# Nanobody mutations against a bacterial cupin

The target is a bacterial Cupin type-2 domain-containing protein.

Target sequence: MLTRTLSDCEEFVAGDHTVLRELLHPDKQAAKVGYSLAHGKLAAGRRSKWHVLKSSEVYYFIAGEGTFAIDGERCSVTAGSMVYVPPGAKQSLENTGTGDVEFLCLVDPAWRMEDESILE

Starting nanobody, numbered sequentially rather than by an antibody scheme: QLQLVESGGGLVQAGGSMRLSCAASGFTGKYDMGWHRQAPGKQRELVAKILLDYAYLDDSVKGRFTISRDNTKNTVYLQMNSLKVEDTAVYYCAATVYDGRSSYDYWGQGTQVTVSS

Predicted complex (target, then binder):
Amino acid sequence: MLTRTLSDCEEFVAGDHTVLRELLHPDKQAAKVGYSLAHGKLAAGRRSKWHVLKSSEVYYFIAGEGTFAIDGERCSVTAGSMVYVPPGAKQSLENTGTGDVEFLCLVDPAWRMEDESILE
Amino acid sequence: QLQLVESGGGLVQAGGSMRLSCAASGFTGKYDMGWHRQAPGKQRELVAKILLDYAYLDDSVKGRFTISRDNTKNTVYLQMNSLKVEDTAVYYCAATVYDGRSSYDYWGQGTQVTVSS
């Protein structure tokens, strides 16, 4: 059985300035998956840097309120919202609420440094 | 130490052309390079960015500017054509260095580009 608890995962500041903890990566755990999974948060008043990822990405929001931007489109997000980011699209998340925005990120193929570009 | 050295700025008439250069030294691993600009009273904005496989250009400069790289000199060029007065700004070379899931920004000193009508 493979399990990981969020509190045991190392917290770090990602290149887009979100605060992440990686839960599952096929290069780091013995799991036969093509994707990676991370938990992220963004403090009130903050916005992630615009960035591009070669992989597809799905955000599932756990808490907070925000605005998600993909290229020229924007939508509001709250707990229970899902956002699909196509490969190669520009993306940015802004926290428009008063507490942390929390989310899960599913990245397929699994996230790798060579697949990300920070635009700002 | 990591250094970015810009050159090529100055005064040019509207409709004219200019080429900026940025030489990078001391950078290793994965990094990308690009150009930002800051007009008086405005926030610094991304103009163009280049990786091995990609070139990104802001919509305001598409069709007029191109970005290219000479890997043998670790130098990135911004070719600016059909310049407009609103292109007047300080242009900064920037590098983003990637370290795992983190990144760090490094900035050049900036070079003034002035477009006169």

All structures and binding outcomes here are computed predictions, and none has been tested by experiment.

## Trial 1: Tyr54Pro

The starting nanobody is the first baseline. It has no reliable docked position, so its CDR2 residue Tyr54 has no assignable contacts. What is Tyr54Pro likely to do to binding?

Likely diminish it, so the baseline stands. The variant cannot be placed reliably either, leaving no contacts to explain the result.

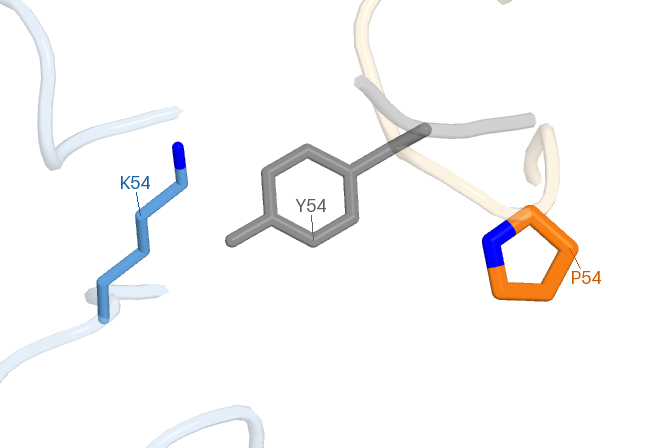
Tyr54Pro and target Lys54, with the old side chain gray, the new one orange and the target blue. Each close-up shows one of several predicted models, with close polar atoms joined by dashes; a bond that most other predictions lack is treated as absent in the text.

## Trial 2: Tyr98Ala

The binder's Tyr98, in CDR3, likewise has no assignable contacts. Is Tyr98Ala deleterious to binding?

Yes, it is predicted to be, and tyrosine stays. The docking remains uncertain, so what the aromatic ring contributes cannot be read from this trial.

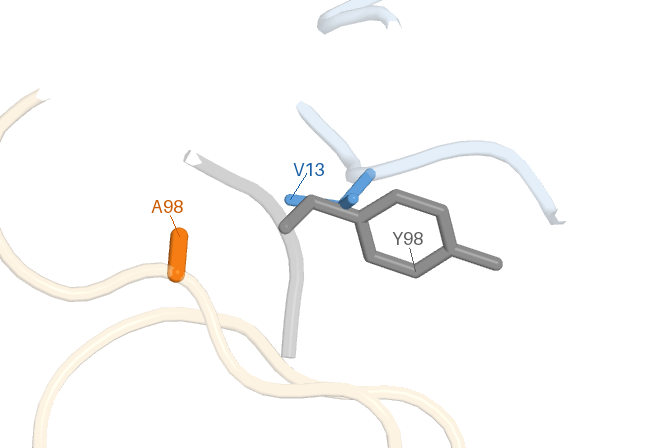
Tyr98Ala and target Val13, with the baseline overlaid on the variant's pose.

## Trial 3: Leu51Ala

Leu51 lies in CDR2 of the same unplaced binder. Is Leu51Ala a good idea or a bad one for binding?

A good one: predicted binding improves greatly, and this becomes the baseline. The nanobody now docks in a defined way, with Ala51 just grazing target Ser117. Since alanine adds so little contact, the likely benefit is removing bulk that kept the loop from settling against the target.

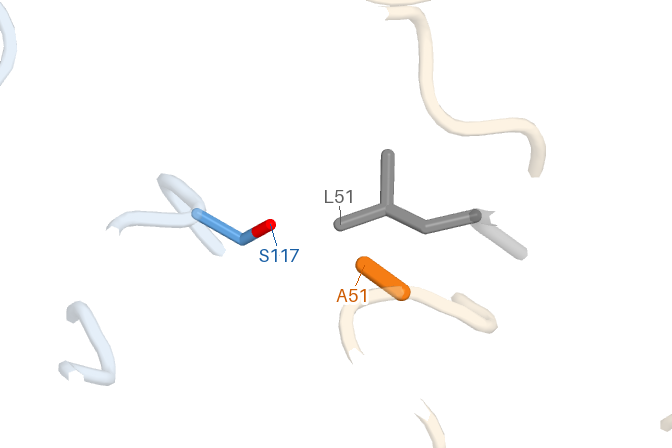
Leu51Ala beside target Ser117.

## Trial 4: Leu52Val

In CDR2, Leu52 rests against target Val52, Lys54, Asp115, Glu116 and Ser117. What is Leu52Val likely to do?

Likely weaken binding, so leucine stays. Valine makes no lasting contact, and binder Lys30 loses its hydrogen bond to target Ser117. Binder Leu46 and Tyr54 now meet target Leu119, and binder Asp53 forms a salt bridge with target Lys54, but these gains do not compensate. Valine is probably too short to fill leucine's place.

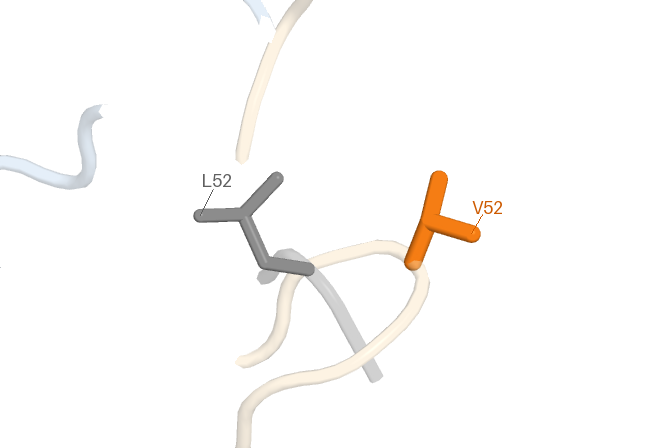
Leu52Val, with the baseline overlaid on the variant's pose and no target residue near enough to draw.

## Trial 5: Lys30Gln

Lys30, in CDR1, lies against target Met113 and Glu114 and hydrogen-bonds to Ser117 and the Glu116 backbone. Is Lys30Gln harmful to binding?

Yes, severely so in the prediction, and lysine is kept. The variant has no dependable pose. Glutamine can donate hydrogen bonds, but it is shorter and uncharged, which probably suits this acidic stretch of the target poorly.

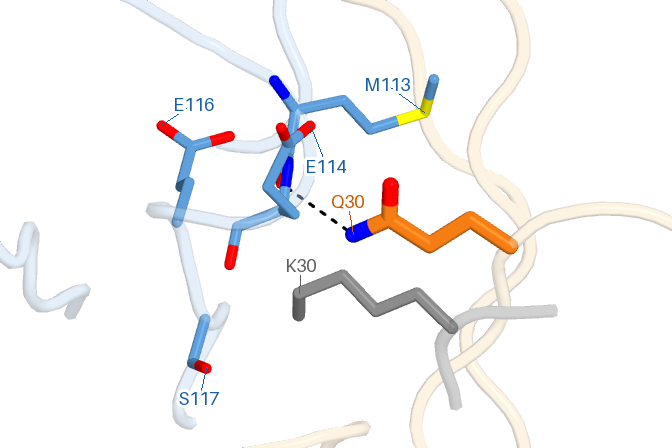
Lys30Gln with target Met113, Glu114, Glu116 and Ser117.

## Trial 6: Leu52Lys

The binder's Leu52 touches target Val52, Lys54 and Asp115 through Ser117. Leu52Lys: good idea or bad?

Bad; predicted binding drops and the baseline holds. The lysine finds no steady partner, and binder Lys30 loses its bond to target Ser117. Binder Leu46, Lys49 and Asp53 gain contacts with target Leu119, Ile118 and Lys54, respectively. Length alone seems insufficient here, and a positive charge may be unwelcome beside the target's Lys54.

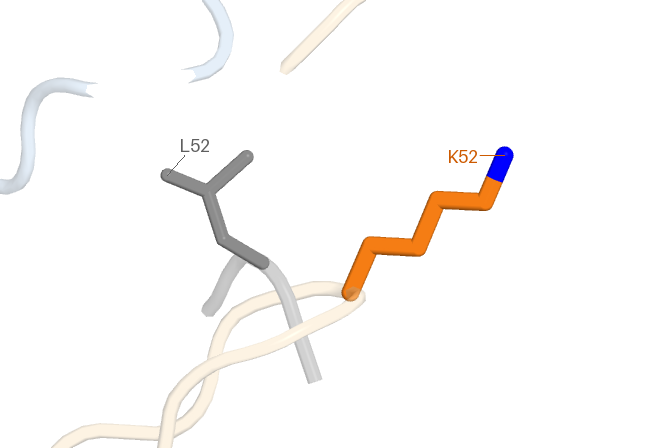
Leu52Lys, with the baseline superimposed on the variant's pose and no target residue within drawing range.

## Trial 7: Lys49Tyr

The binder's Lys49, in CDR2, hydrogen-bonds to the backbone of target Ile118 and leans on Leu119. How is Lys49Tyr likely to affect binding?

It is likely to diminish it sharply, so the mutation is dropped. The nanobody can no longer be docked with confidence. A rigid ring probably cannot reproduce the way a flexible lysine brings its amino group to the target backbone.

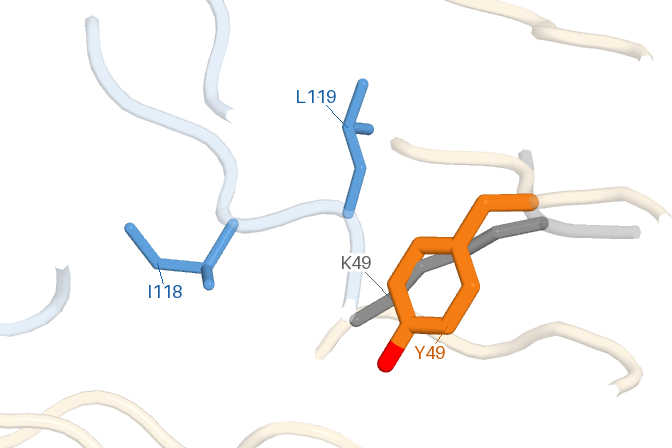
Lys49Tyr with target Ile118 and Leu119.

## Trial 8: Tyr98Val

In the present baseline, Tyr98 packs against target Met113, Ser117 and Ile118 and hydrogen-bonds to the Ile118 backbone. Is Tyr98Val deleterious?

Yes, the computed loss is large, and tyrosine stays. No trustworthy pose remains. Valine, like alanine earlier, lacks both the broad ring and the hydroxyl, suggesting that a small hydrophobic group is not enough here.

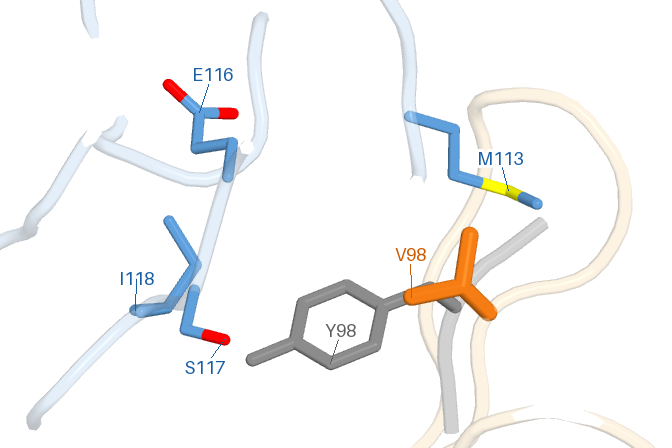
Tyr98Val, with the variant overlaid on the baseline's pose beside target Met113, Glu116, Ser117 and Ile118.

## Trial 9: Tyr54Met + Ser102Ile

Neither Tyr54 in CDR2 nor Ser102 in CDR3 touches the target consistently. Is Tyr54Met + Ser102Ile a good move or a bad one?

A good one; predicted affinity rises, and both mutations join the baseline. Met54 has no steady contact, while Ile102 brushes target Val13 and Gly15. Elsewhere, binder Leu46 packs against target Leu119, binder Lys49 packs against target Ile118, and binder Asp105 gains a salt bridge to the target's own Lys49. The interface may have settled more closely, but neither mutation can be credited alone.

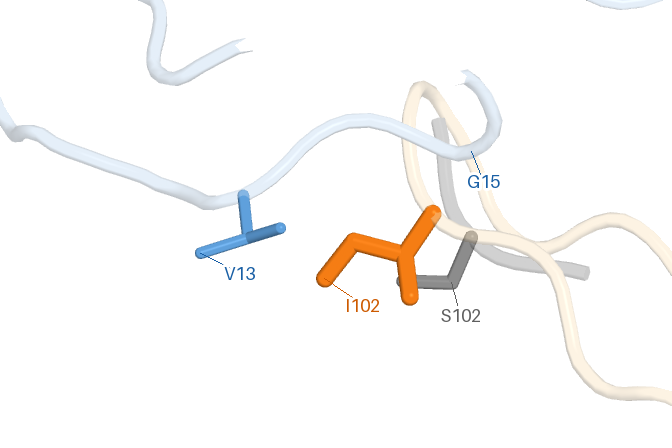
Ser102Ile with target Val13 and Gly15.

## Trial 10: Arg101Tyr

Arg101, in CDR3, lies against target Phe12 and Trp111, forms a salt bridge with Glu22 and shares a backbone-to-backbone hydrogen bond with Gly15. What is Arg101Tyr likely to do to binding?

Likely enhance it, and the variant becomes the baseline. Tyrosine keeps the contacts with target Phe12, Trp111 and Gly15, adds packing against Leu20 and Glu22, and replaces the salt bridge with a hydrogen bond to Glu22. Binder Leu52 loses touch with target Leu53. The ring probably fits this largely hydrophobic patch better while its hydroxyl still offers the acid a partner.

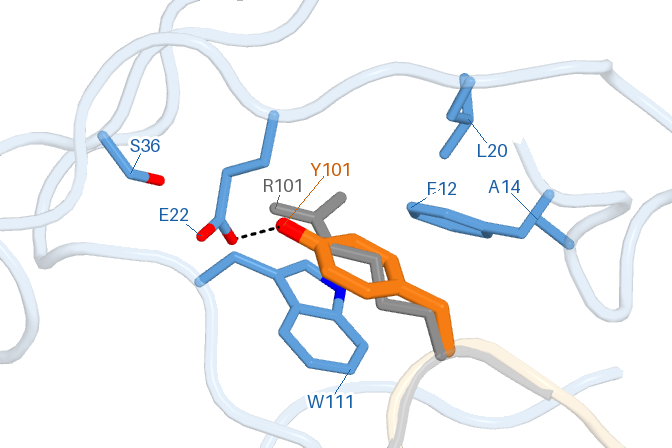
Arg101Tyr among target Phe12, Leu20, Glu22 and Trp111.

## Trial 11: Asp105Lys

Asp105, in CDR3, forms a salt bridge with target Lys49. Does Asp105Lys harm binding?

No, it is predicted to be about neutral, and the baseline keeps aspartate. The new lysine sits near the like charge of target Lys49 but hydrogen-bonds to the Glu120 backbone. Binder Lys30 trades its bond to target Ser117 for one to the Met113 backbone, while binder Tyr98 gains a bond to Ser117. These changes may cancel, or the salt bridge may be worth little.

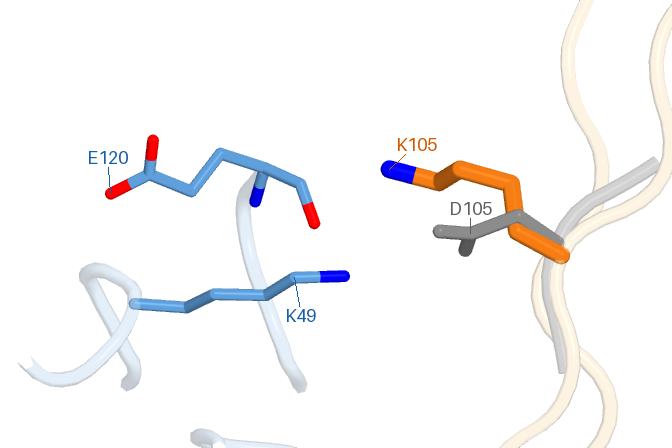
Asp105Lys with target Lys49 and Glu120.

## Trial 12: Leu52Val

The binder's Leu52 now contacts target Val52, Lys54, Asp115 and Ser117. On this baseline, is Leu52Val a good idea or a bad one?

A bad one; modelled binding falls steeply, and leucine remains. Valine again has no stable contact, and binder Lys30 loses its bond to target Ser117. This time no contacts appear elsewhere, which may explain the larger penalty.

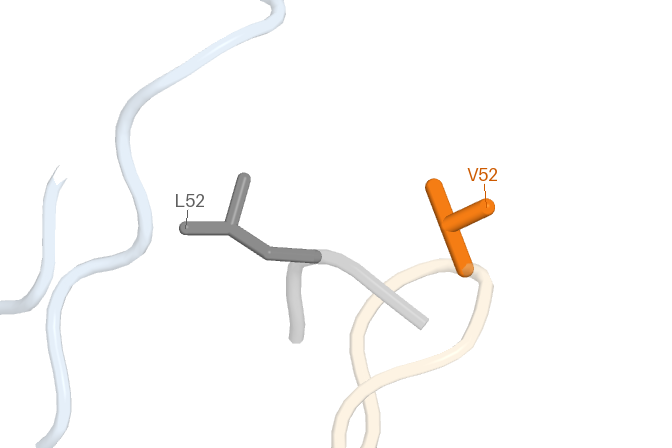
Leu52Val, with the baseline aligned to the variant's pose and no target residue close enough to show.

## Trial 13: Leu52Lys

With the binder's Leu52 against those same four target residues, what is Leu52Lys likely to do?

Likely reduce binding, leaving the baseline unchanged. Lysine fails to engage, binder Lys30 and Tyr98 lose contacts with target Ser117, and binder Tyr56 leaves target Val52. Binder Asp53 pairs with target Lys54 and binder Ile102 reaches target Phe12, but these apparently cannot replace the fit around leucine.

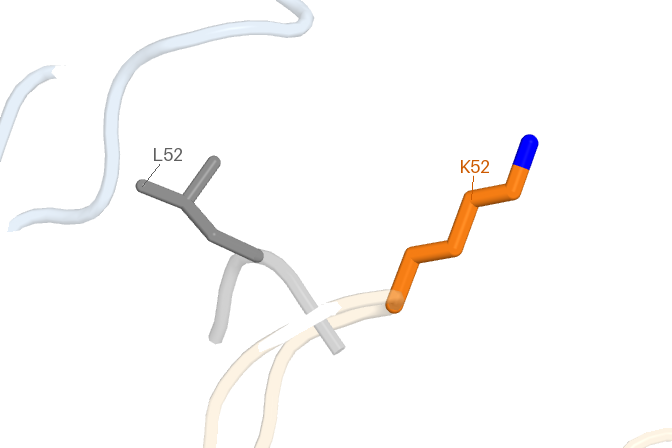
Leu52Lys, with the baseline overlaid on the variant's pose and no target residue near enough to appear.

## Trial 14: Leu52Tyr

Leu52Tyr puts a ring where the binder's leucine meets target Val52, Lys54, Asp115 and Ser117. Is it deleterious to binding?

Yes, according to the prediction, and it is not kept. Tyrosine holds on to target Lys54 only, and the bond from binder Lys30 to target Ser117 disappears. A larger side chain making fewer contacts suggests that shape matters here more than bulk.

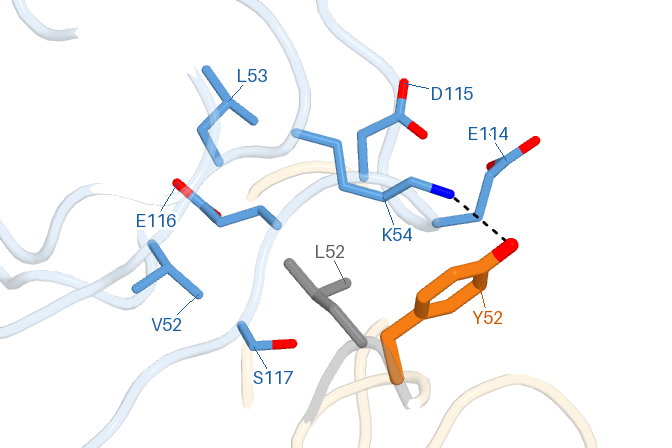
Leu52Tyr with target Val52 through Lys54 and Glu114 through Ser117.

## Trial 15: Leu52Gln + Gly100Ile

Binder Leu52 occupies its patch around target Val52 and Asp115, while Gly100 in CDR3 lightly touches target Trp111 and Met113. Leu52Gln + Gly100Ile: good or bad for binding?

Bad, with a large predicted drop, and neither is carried forward. The variant has no reliable docking. Glutamine may be too polar for leucine's site, and isoleucine may crowd the target or strain the loop, but their effects cannot be separated.

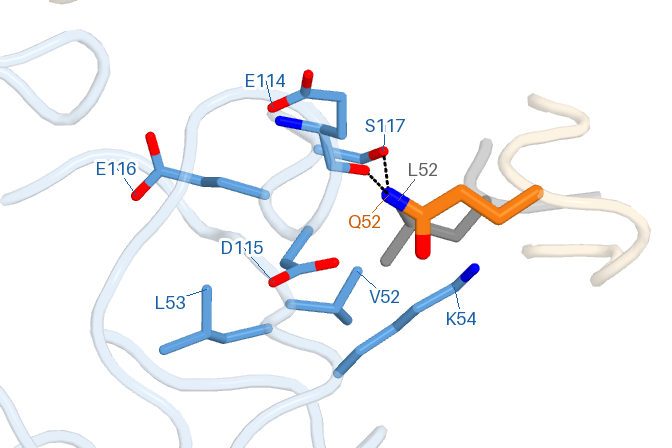
Leu52Gln with target Val52 through Lys54 and Glu114 through Ser117.

## Trial 16: Lys49Glu + Tyr101Phe

Binder Lys49 bonds to the backbone of target Ile118 and touches Leu119. Binder Tyr101 packs against target Phe12, Leu20, Glu22 and Trp111, with hydrogen bonds to Glu22 and Gly15. What should Lys49Glu + Tyr101Phe do to binding?

It is expected to weaken it greatly, so the baseline stays. Glu49 still touches target Leu119 but loses the backbone bond. Phe101 keeps target Phe12, Trp111 and Gly15 and gains Met113, but loses Leu20 and Glu22. Binder Asp105 loses its salt bridge, while binder Leu52 reaches target Leu53 and binder Tyr56 bonds to the target's Gly88 backbone. Each mutation removes a hydrogen-bond donor, and either or both could be responsible.

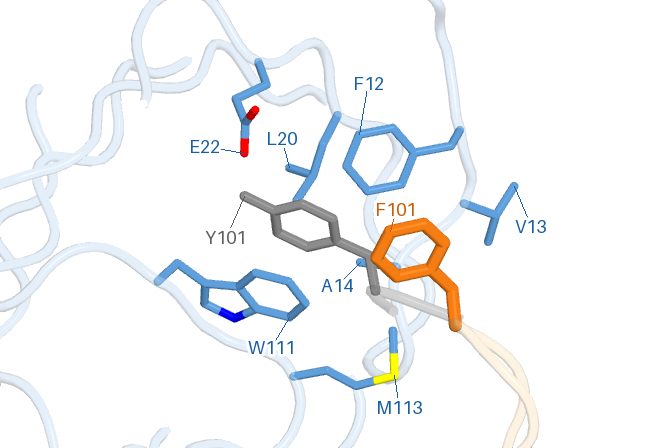
Tyr101Phe among target Phe12, Leu20, Glu22, Trp111 and Met113.

## Trial 17: Tyr56Leu + Thr96Leu

Tyr56, in CDR2, spans target Val52, Lys90 and Leu119, whereas Thr96 in CDR3 has no regular contact. Is Tyr56Leu + Thr96Leu detrimental?

Yes, predicted binding is far weaker, and both are discarded. Leu56 reaches only target Leu119, Leu96 meets target Ile118, and binder Asp105 loses its salt bridge. Losing the ring's reach is a plausible cause, though added bulk at position 96 could also disturb the fit.

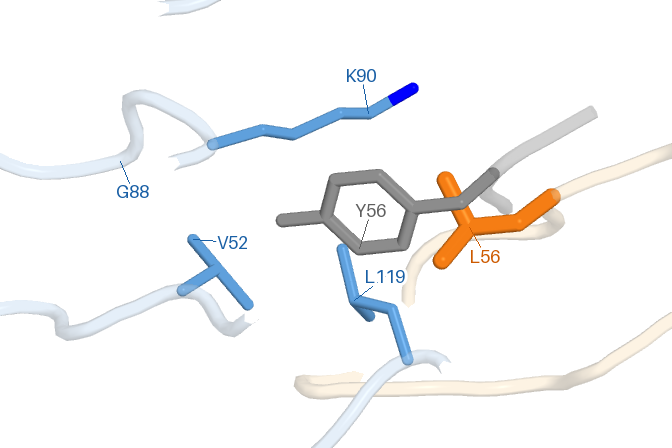
Tyr56Leu with target Val52, Gly88, Lys90 and Leu119.

## Trial 18: Leu52Arg

The binder's Leu52 sits against target Val52, Lys54, Asp115 and Ser117. Is Leu52Arg a good idea or a bad one?

A bad one; computed binding declines, and leucine is retained. Arginine finds no lasting contact, even with target Asp115. Binder Lys30, Asp32 and Tyr98 all lose contacts with target Ser117, although binder Asp53 and Ile102 gain target Lys54 and Phe12, respectively. As with lysine, a long charged side chain seems to unsettle the neighbouring interactions.

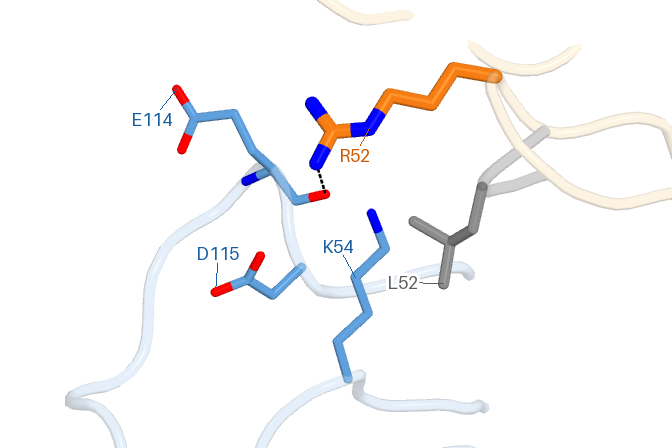
Leu52Arg with target Lys54, Glu114 and Asp115, the baseline overlaid on the variant's pose.

## Leu51Ala + Tyr54Met + Arg101Tyr + Ser102Ile

The best design in the series is the baseline set in trial 10. It carries these four mutations, has a confidently modelled interface and is predicted to bind far better than the starting nanobody.

Its sequence: QLQLVESGGGLVQAGGSMRLSCAASGFTGKYDMGWHRQAPGKQRELVAKIALDMAYLDDSVKGRFTISRDNTKNTVYLQMNSLKVEDTAVYYCAATVYDGYISYDYWGQGTQVTVSS

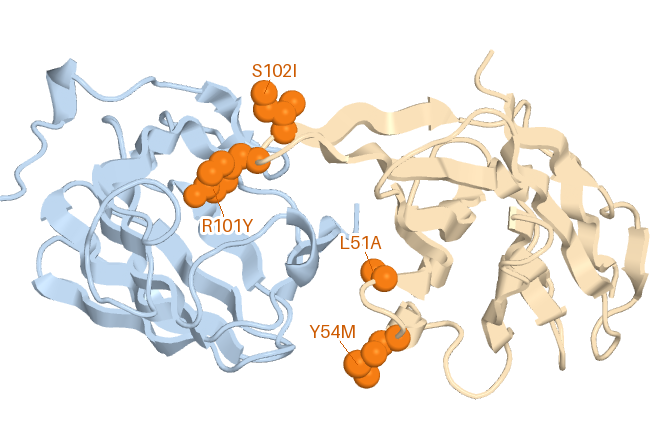
The whole complex, with the target pale blue, the binder pale orange and the side chains that differ from the start as orange spheres.

The predictions favor a binder that grips the target from Met113 to Leu119 with both packing and hydrogen bonds. On the binder, that means lysines at 30 and 49 and tyrosine at 98, each bonding to the target backbone, with Asp32 bonding to target Ser117. Position 52 favors leucine, which outperforms the shorter, aromatic and positively charged replacements tried, while its neighbour 51 does much better as a small alanine.

Two more binder tyrosines extend the interface. Tyr101 covers target Phe12, Leu20 and Trp111 while bonding to Glu22, and Tyr56 spans target Val52, Lys90 and Leu119. The case for Tyr56, for the hydroxyl of Tyr101 and for glycine at 100 rests on paired mutations, as does the benefit of Met54 and Ile102. Binder position 105 tolerates either charge.

The predictions argue against leucine's bulk at 51, shrinking Tyr98, or replacing Lys30, Lys49 or Leu52. They also argue against giving up close packing for a salt bridge, since every variant that pairs binder Asp53 with target Lys54 at the expense of Leu52 fares worse.